The target is the 30S ribosomal protein S30 from Chloroflexota, or possibly one domain of it. Its binding site joins a largely charged helix face to an extended stretch near the N-terminus, and the binder is a nanobody.

Target sequence: MTDEMPFEFEFHNEIDNLDDGLRDRAEERLVRLTKGHQDLIGASISLEPLVRAETVFLYRARVVAYVRPRNIVGVEKADTPEGALKGALDAVERQLRAKRDALHKPWERPDSGREAREQGGEVE

Starting nanobody: DVQLQASGGGSVQAGGSLRLSCVASQNVEDFILLGWYRQVPGSQRERVALILHGIPSYAGSVEGRFTISRDNAKNSIYLQMNNLKPEDSAVYYCRAIYEGTYWGQGTQVTVSS

Folding the sequences together gives this model.
Amino acid sequence: MTDEMPFEFEFHNEIDNLDDGLRDRAEERLVRLTKGHQDLIGASISLEPLVRAETVFLYRARVVAYVRPRNIVGVEKADTPEGALKGALDAVERQLRAKRDALHKPWERPDSGREAREQGGEVE
Amino acid sequence: DVQLQASGGGSVQAGGSLRLSCVASQNVEDFILLGWYRQVPGSQRERVALILHGIPSYAGSVEGRFTISRDNAKNSIYLQMNNLKPEDSAVYYCRAIYEGTYWGQGTQVTVSS
């Protein structure tokens, strides 16, 4: 039973001269996570430089995956935009896998409201 | 490895129609995502129309005017573009996501007033 939903994808970049391929690879990875499932219906990605003493010192990526009933958030900092984005996507994928596994094995599901899965940050 | 061949671009007056075609080197039935993107110089490539798990969706700016479809027997996807506007002028790219992401070469669409 499949709902008719478009896959929403937003990519908000604050980093100058970012490689367009990074956006394409992030979208591809998220789309591939939909295979065999109907829970992931979109995502929003934010990339920004972190500045210390007027110098870019790290990068931060925030990935919000639109998953019913609650969004999943991954946040990562790294010394490259690619590393930050990879880490944030890794975090989203881990949380999504855990959520899917709990639904398939209800006898092993943690209590509702388990805090560990919601530690990835805030939903905006 | 998947190869995509896009065609059907051209010049047309505002209000006119064009049909873009994209032929894949293998069966398109198994692809997770098939779609059309467009890009004007100096801007990011934007999503126009997608088929995700067989379900079409459209950017708001083209909904009601553009129709994406596929023909599994011909390993092809199409974009029927009706009531074209000058703001639809762009290079159009087809895309497939399967075990990787694959792009066709661009095809130029130019809509004059």

Residues are numbered sequentially along each chain, not by an antibody scheme. Every structure and outcome here reflects a computed view of the interface, not a laboratory measurement.

At the start, binder I32, L33 and I97 gather around V31 on the target helix, while binder Y37, R47 and R95 make polar contacts with target E27. The binder's CDR2 loop reaches both the helix and the N-terminal stretch. Each candidate is made from the working design, the best so far, and compared with it.

## Candidate 1: I32F

The short version for I32F: much worse predicted binding. In CDR1, I32 rests against target V31, R32 and K35, where it can meet both the valine and the hydrocarbon stems of the basic side chains. With phenylalanine, no reliable complex is predicted. The rigid ring may be too large for this spot, and isoleucine stays.

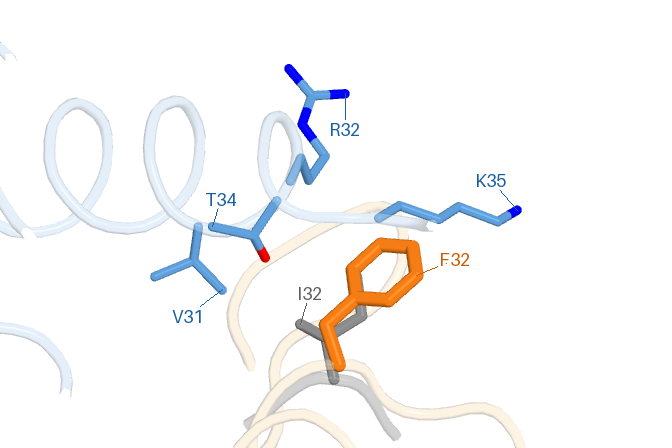
I32F beside target V31, R32, T34 and K35, with the old side chain gray, the new one orange and target residues blue. In every panel, a dashed line is a polar contact in that particular model; some don't hold up in repeat predictions, and the text doesn't count them.

## Candidate 2: T101K

T101K is predicted to weaken binding sharply. In CDR3, T101 lies against target E28 and hydrogen-bonds to it through the binder's backbone. Lysine might seem a natural partner for glutamate, yet the variant cannot be placed with confidence. Its length perhaps costs more than its charge gains.

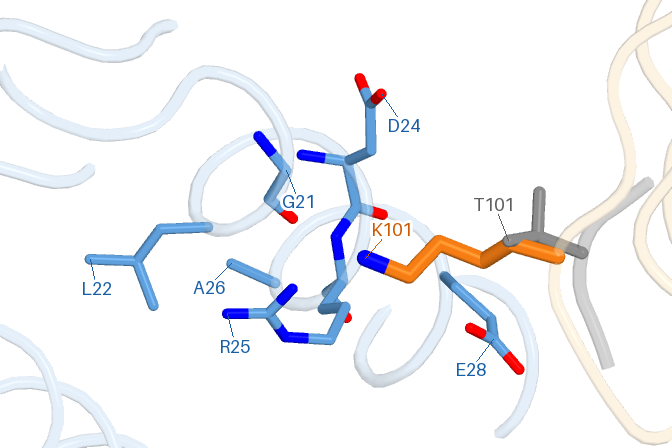
T101K, laid onto the earlier design's pose, near target D24, R25 and E28.

## Candidate 3: I55K

The I55K variant is expected to bind the target less avidly than the working design. I55, in CDR2, leans on target E4, and the lysine version has no dependable binding geometry. Nonpolar contact with the glutamate's stem may be worth more than an exposed charge pair. The mutation is dropped.

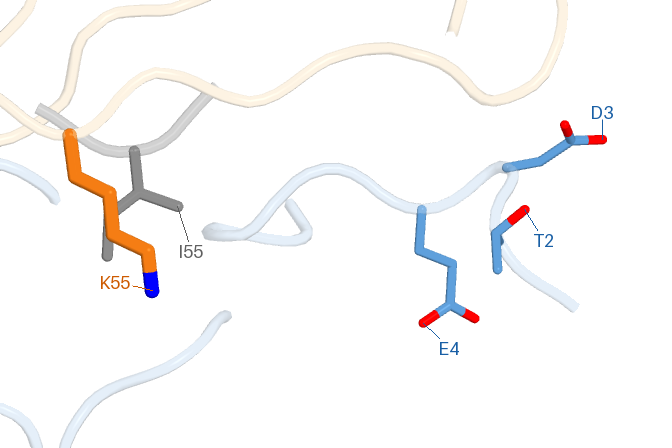
I55K with target T2, D3 and E4.

## Candidate 4: L52P

For L52P, the prediction is much worse binding. L52 in CDR2 makes a hydrophobic contact with target F7, and with proline the nanobody's placement becomes uncertain. Proline both shortens the side chain's reach and constrains the backbone, either of which could be responsible.

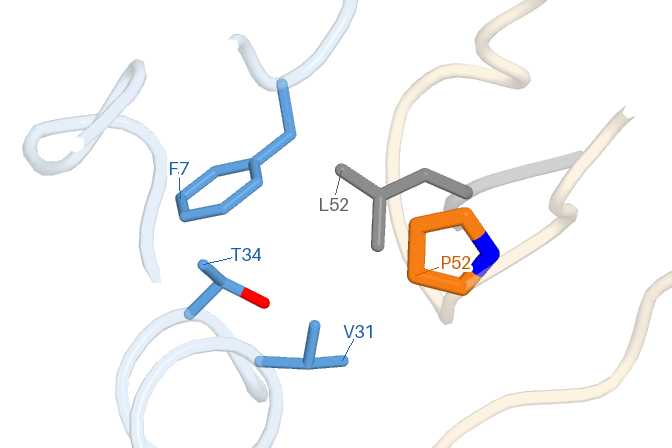
L52P with target F7, V31 and T34.

## Candidate 5: L33F+H53N

L33F+H53N greatly weakens predicted binding. Binder L33 touches target V31, while binder H53 lies against target T34 and hydrogen-bonds to it. The double mutant yields no trustworthy complex. Phenylalanine could crowd the helix, or asparagine could fall short of it, but the two effects cannot be separated. The starting sequence remains the working design.

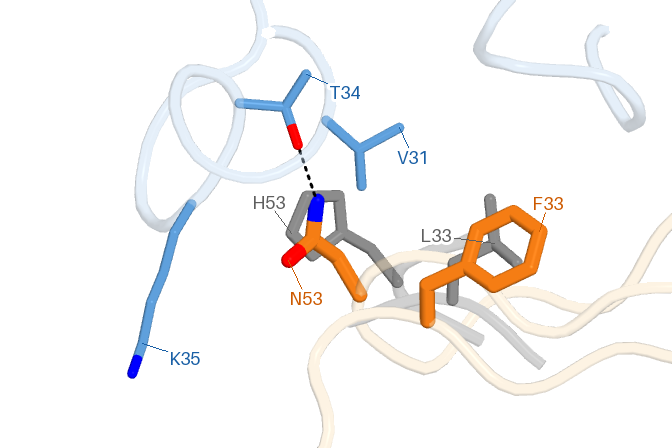
L33F+H53N with target V31, T34 and K35.

## Candidate 6: T101S

The T101S variant is predicted to bind more avidly than the working design. Serine keeps both the packing against target E28 and the backbone hydrogen bond to it, so the contacts do not explain the gain. Shedding threonine's methyl group may ease a close fit. T101S is carried forward.

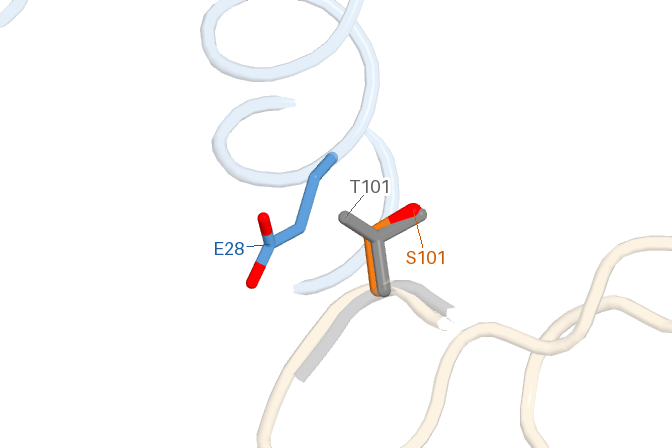
T101S beside target E28.

## Candidate 7: Y98G+G100R

In brief, Y98G+G100R gives better predicted binding. In CDR3, Y98 only grazes target R32, whereas G98 hydrogen-bonds to it through the backbone. Binder position 100 stays peripheral, exchanging a faint contact with target E28 for one with target R32.

Nearby, binder R95 gains a salt bridge to target E28, and binder S101 trades its backbone hydrogen bond with that glutamate for a hydrogen bond to target R32. A hydrogen bond from binder Q44 to target R23 is lost. The pattern suggests that the loop settles differently on the helix, though neither mutation can be credited alone. Both join the working design.

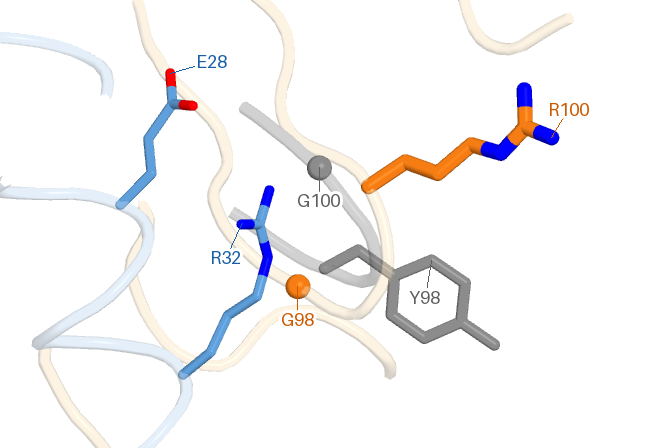
Y98G+G100R with target E28 and R32.

## Candidate 8: H53T

H53T is expected to weaken binding severely. Binder H53 supplies packing and hydrogen bonding at target T34, and the threonine variant finds no convincing position. Threonine can also hydrogen-bond, but it probably lacks the reach and surface of the imidazole ring. Histidine is retained.

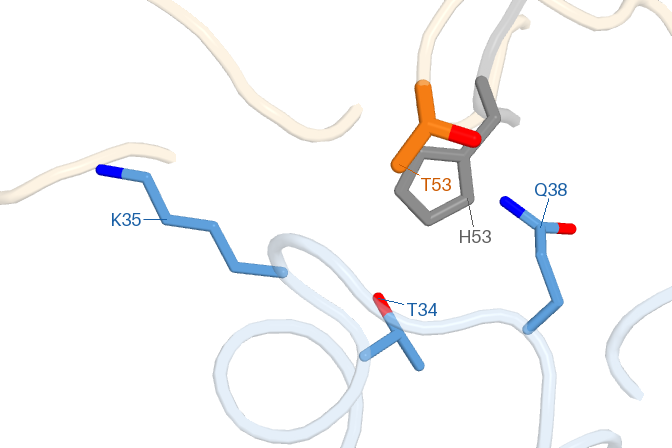
H53T with target T34, K35 and Q38.

## Candidate 9: I32D+L33Y

The I32D+L33Y variant is predicted to bind less avidly than the working design. Binder Y33 still meets target V31, but binder D32 keeps only the contact with target K35, losing target V31 and R32. Although binder Q44 regains its hydrogen bond to target R23, the pair is set aside. Reduced nonpolar cover of the helix is a plausible cause, and the tyrosine may also contribute.

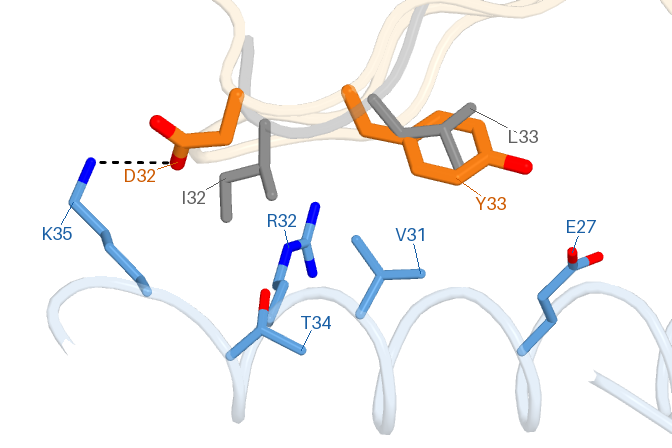
I32D+L33Y with target E27, V31, R32, T34 and K35.

## Candidate 10: S101N

The computed outlook for S101N: much worse binding. Binder S101 sits against target E28 and hydrogen-bonds to target R32. Asparagine is polar too, yet it leaves the complex poorly defined, which suggests that its larger amide does not fit.

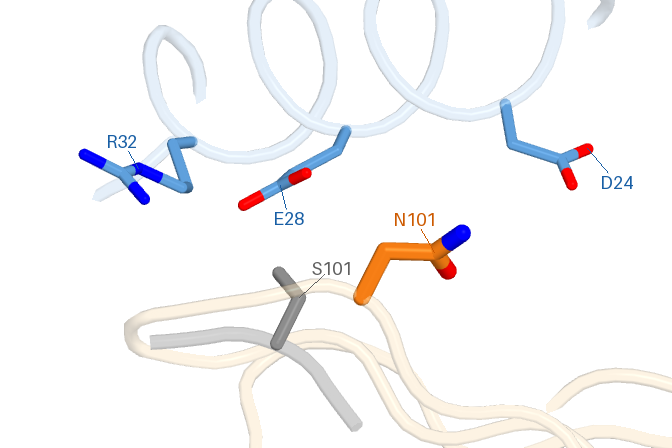
S101N with target D24, E28 and R32.

## Candidate 11: R95P

R95P drastically weakens modelled binding. From CDR3, R95 forms salt bridges with target E27 and E28 and a hydrogen bond to the backbone of target D24. Proline can supply none of these and may also distort the base of the loop. No credible arrangement emerges, and arginine stays.

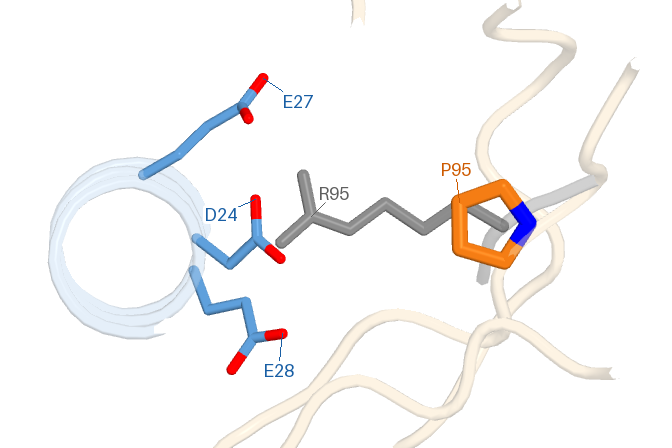
R95P, superimposed on the earlier design's pose, with target D24, E27 and E28.

## Candidate 12: L52I+I97K

The L52I+I97K variant is expected to bind far less avidly than the working design. Binder L52 covers target P6 and F7, and binder I97 lies across target E28 and V31. The new contacts cannot be read reliably. A charge beside the valine could be costly, as could altered branching at binder position 52, and neither is tested alone.

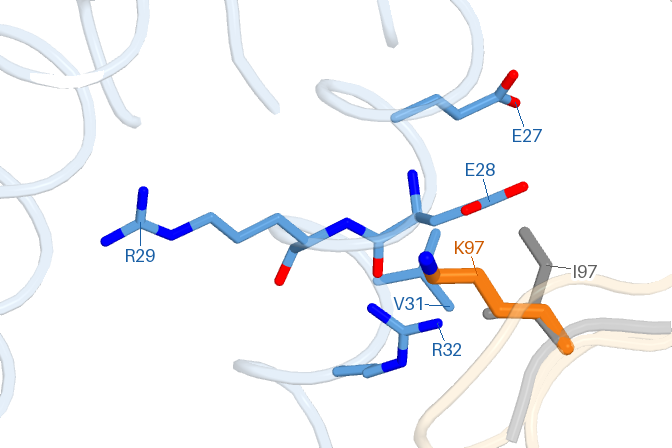
I97K, laid onto the earlier design's pose, with target E27, E28, V31 and R32.

## Candidate 13: S101Y

For S101Y, the prediction is much worse binding. Tyrosine still contacts target E28 but loses serine's hydrogen bond to target R32. The bond between binder Y37 and target E27 also disappears, so accommodating the ring seems to disturb the wider interface.

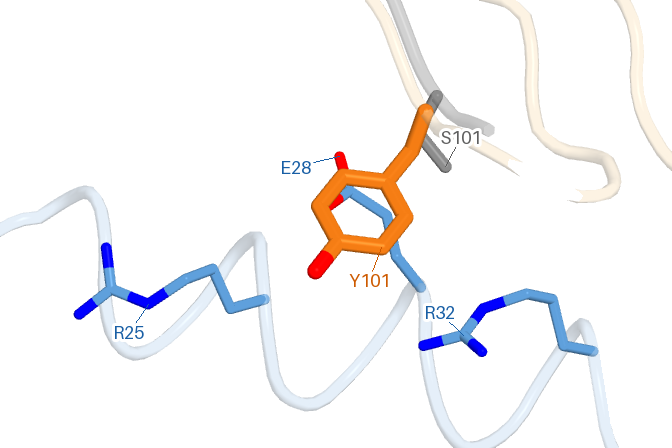
S101Y with target R25, E28 and R32.

## Candidate 14: I32W

I32W is computed to weaken binding greatly. Isoleucine's fit against target V31, R32 and K35 gives way to an uncertain placement, as it does with phenylalanine. Together, the two results suggest that this patch selects for shape as well as hydrophobicity.

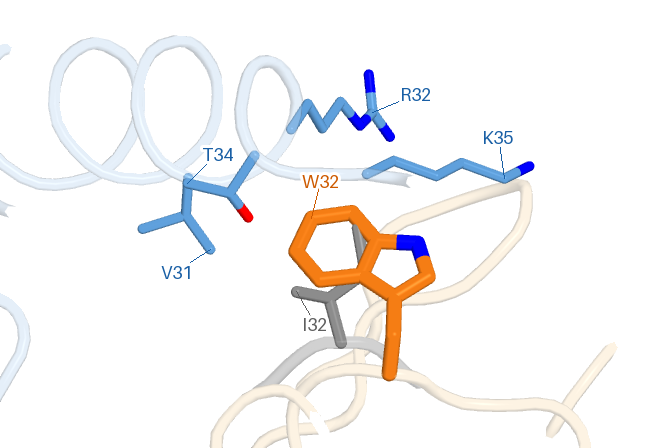
I32W with target V31, R32, T34 and K35.

## Candidate 15: S101R

The S101R variant is predicted to bind much less avidly than the working design. Serine contacts target E28 and R32, while arginine gives no well-supported complex. Repulsion from target R32 is possible, but bulk would also account for the results with uncharged asparagine and tyrosine. Serine remains.

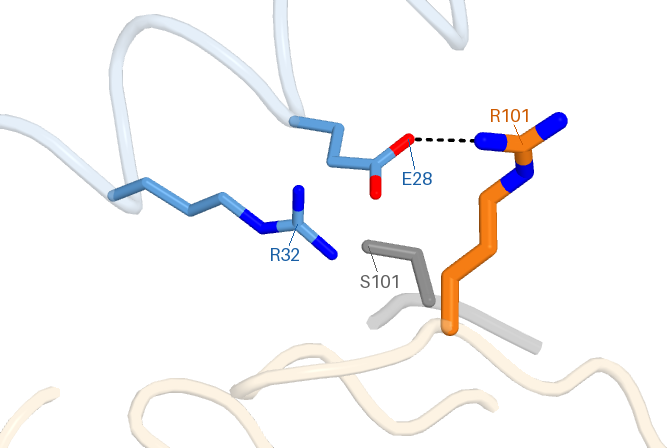
S101R with target E28 and R32.

## Candidate 16: S57E+S101G

The short version for S57E+S101G: worse predicted binding. In CDR2, E57 keeps serine's contact with target P6 and adds a hydrogen bond to the backbone of target F7. Binder G101, however, hardly reaches target E28 and makes no bond to target R32. Binder G98 also loses its bond to that arginine, and binder L52 parts from target P6. These losses may outweigh the new bond, though each mutation's share is unknown. Neither is kept.

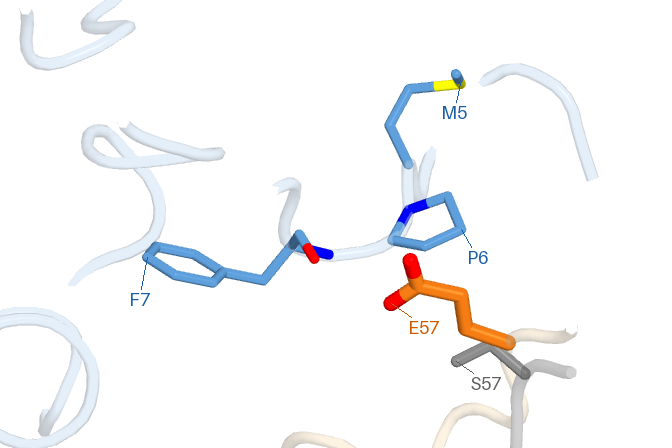
S57E with target M5, P6 and F7.

## Candidate 17: S57G

S57G markedly improves predicted binding. Serine rests on target P6, whereas glycine only brushes the target from T2 to P6. The gains lie elsewhere: binder L50 now meets target P6, binder Y58 forms a backbone-to-backbone hydrogen bond with target D3, and binder Q44 again bonds to target R23. Removing the side chain plausibly lets the target's N-terminal stretch lie closer along CDR2. S57G enters the working design.

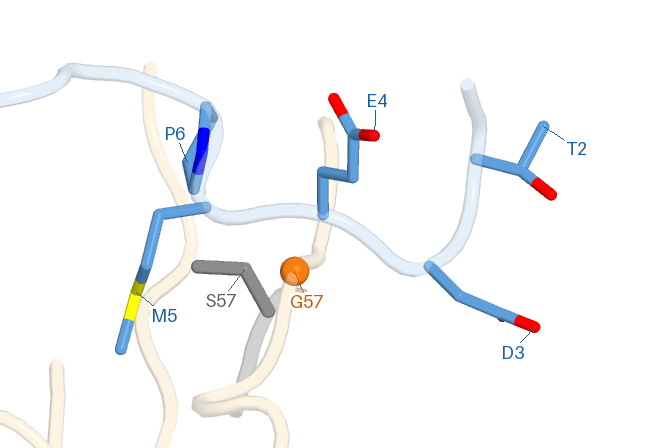
S57G with target T2, D3, E4, M5 and P6.

## Candidate 18: S101A

The S101A variant is expected to bind about as well as the working design. Alanine keeps the contact with target E28 but gives up the hydrogen bond to target R32, while binder R95 adds packing against target E28. Small size therefore appears to matter more here than the hydroxyl. With no clear gain, serine stays.

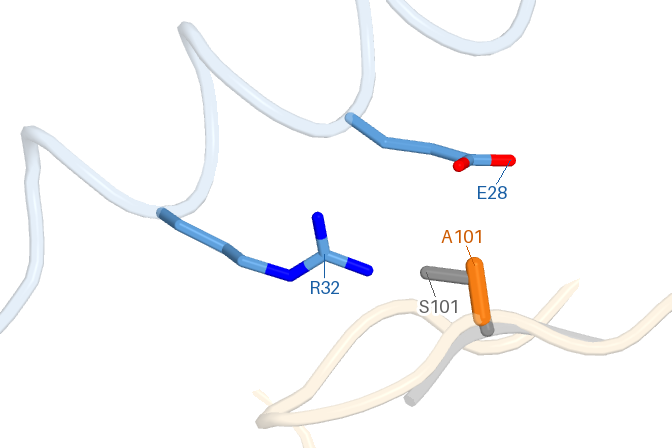
S101A with target E28 and R32.

## The resulting design

The best design carries S57G+Y98G+G100R+T101S. Its interface is modelled with confidence, and it is predicted to bind far better than the starting nanobody.

Final sequence: DVQLQASGGGSVQAGGSLRLSCVASQNVEDFILLGWYRQVPGSQRERVALILHGIPGYAGSVEGRFTISRDNAKNSIYLQMNNLKPEDSAVYYCRAIGERSYWGQGTQVTVSS

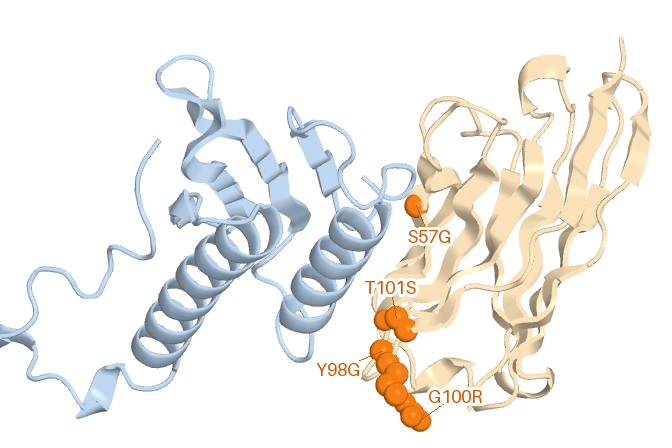
The whole final complex, with the target pale blue, the binder pale orange and the side chains changed by S57G+Y98G+G100R+T101S as orange spheres.

## What the target asks of a binder

On the helix, the predictions favor aliphatic side chains around target V31, supplied by binder I32, L33 and I97. The neighboring acidic patch is matched by cations and hydrogen-bond donors: binder Y37 and R47 engage target E27, and binder R95 bridges target E27 and E28. Binder H53 serves target T34, and binder L52 covers target P6 and F7. Single mutations support the roles of binder I32, L52, H53 and R95, although L52 and R95 are tested alone only with proline. The other assignments rest on contacts or paired mutations.

Elsewhere, the predictions favor leaving room. Binder position 101 does best with serine or alanine, and glycine at position 57 lets neighboring residues engage the target's N-terminal stretch. Glycine at binder position 98 is favored in combination with arginine at 100.

The changes to avoid in the binder are aromatic rings at 32, large side chains at 101, proline at 52 or 95, and threonine at 53. Placing lysine beside a target glutamate, at binder position 55 or 101, also lowers predicted binding. On this surface, a complementary charge appears useful only where the side chain also fits.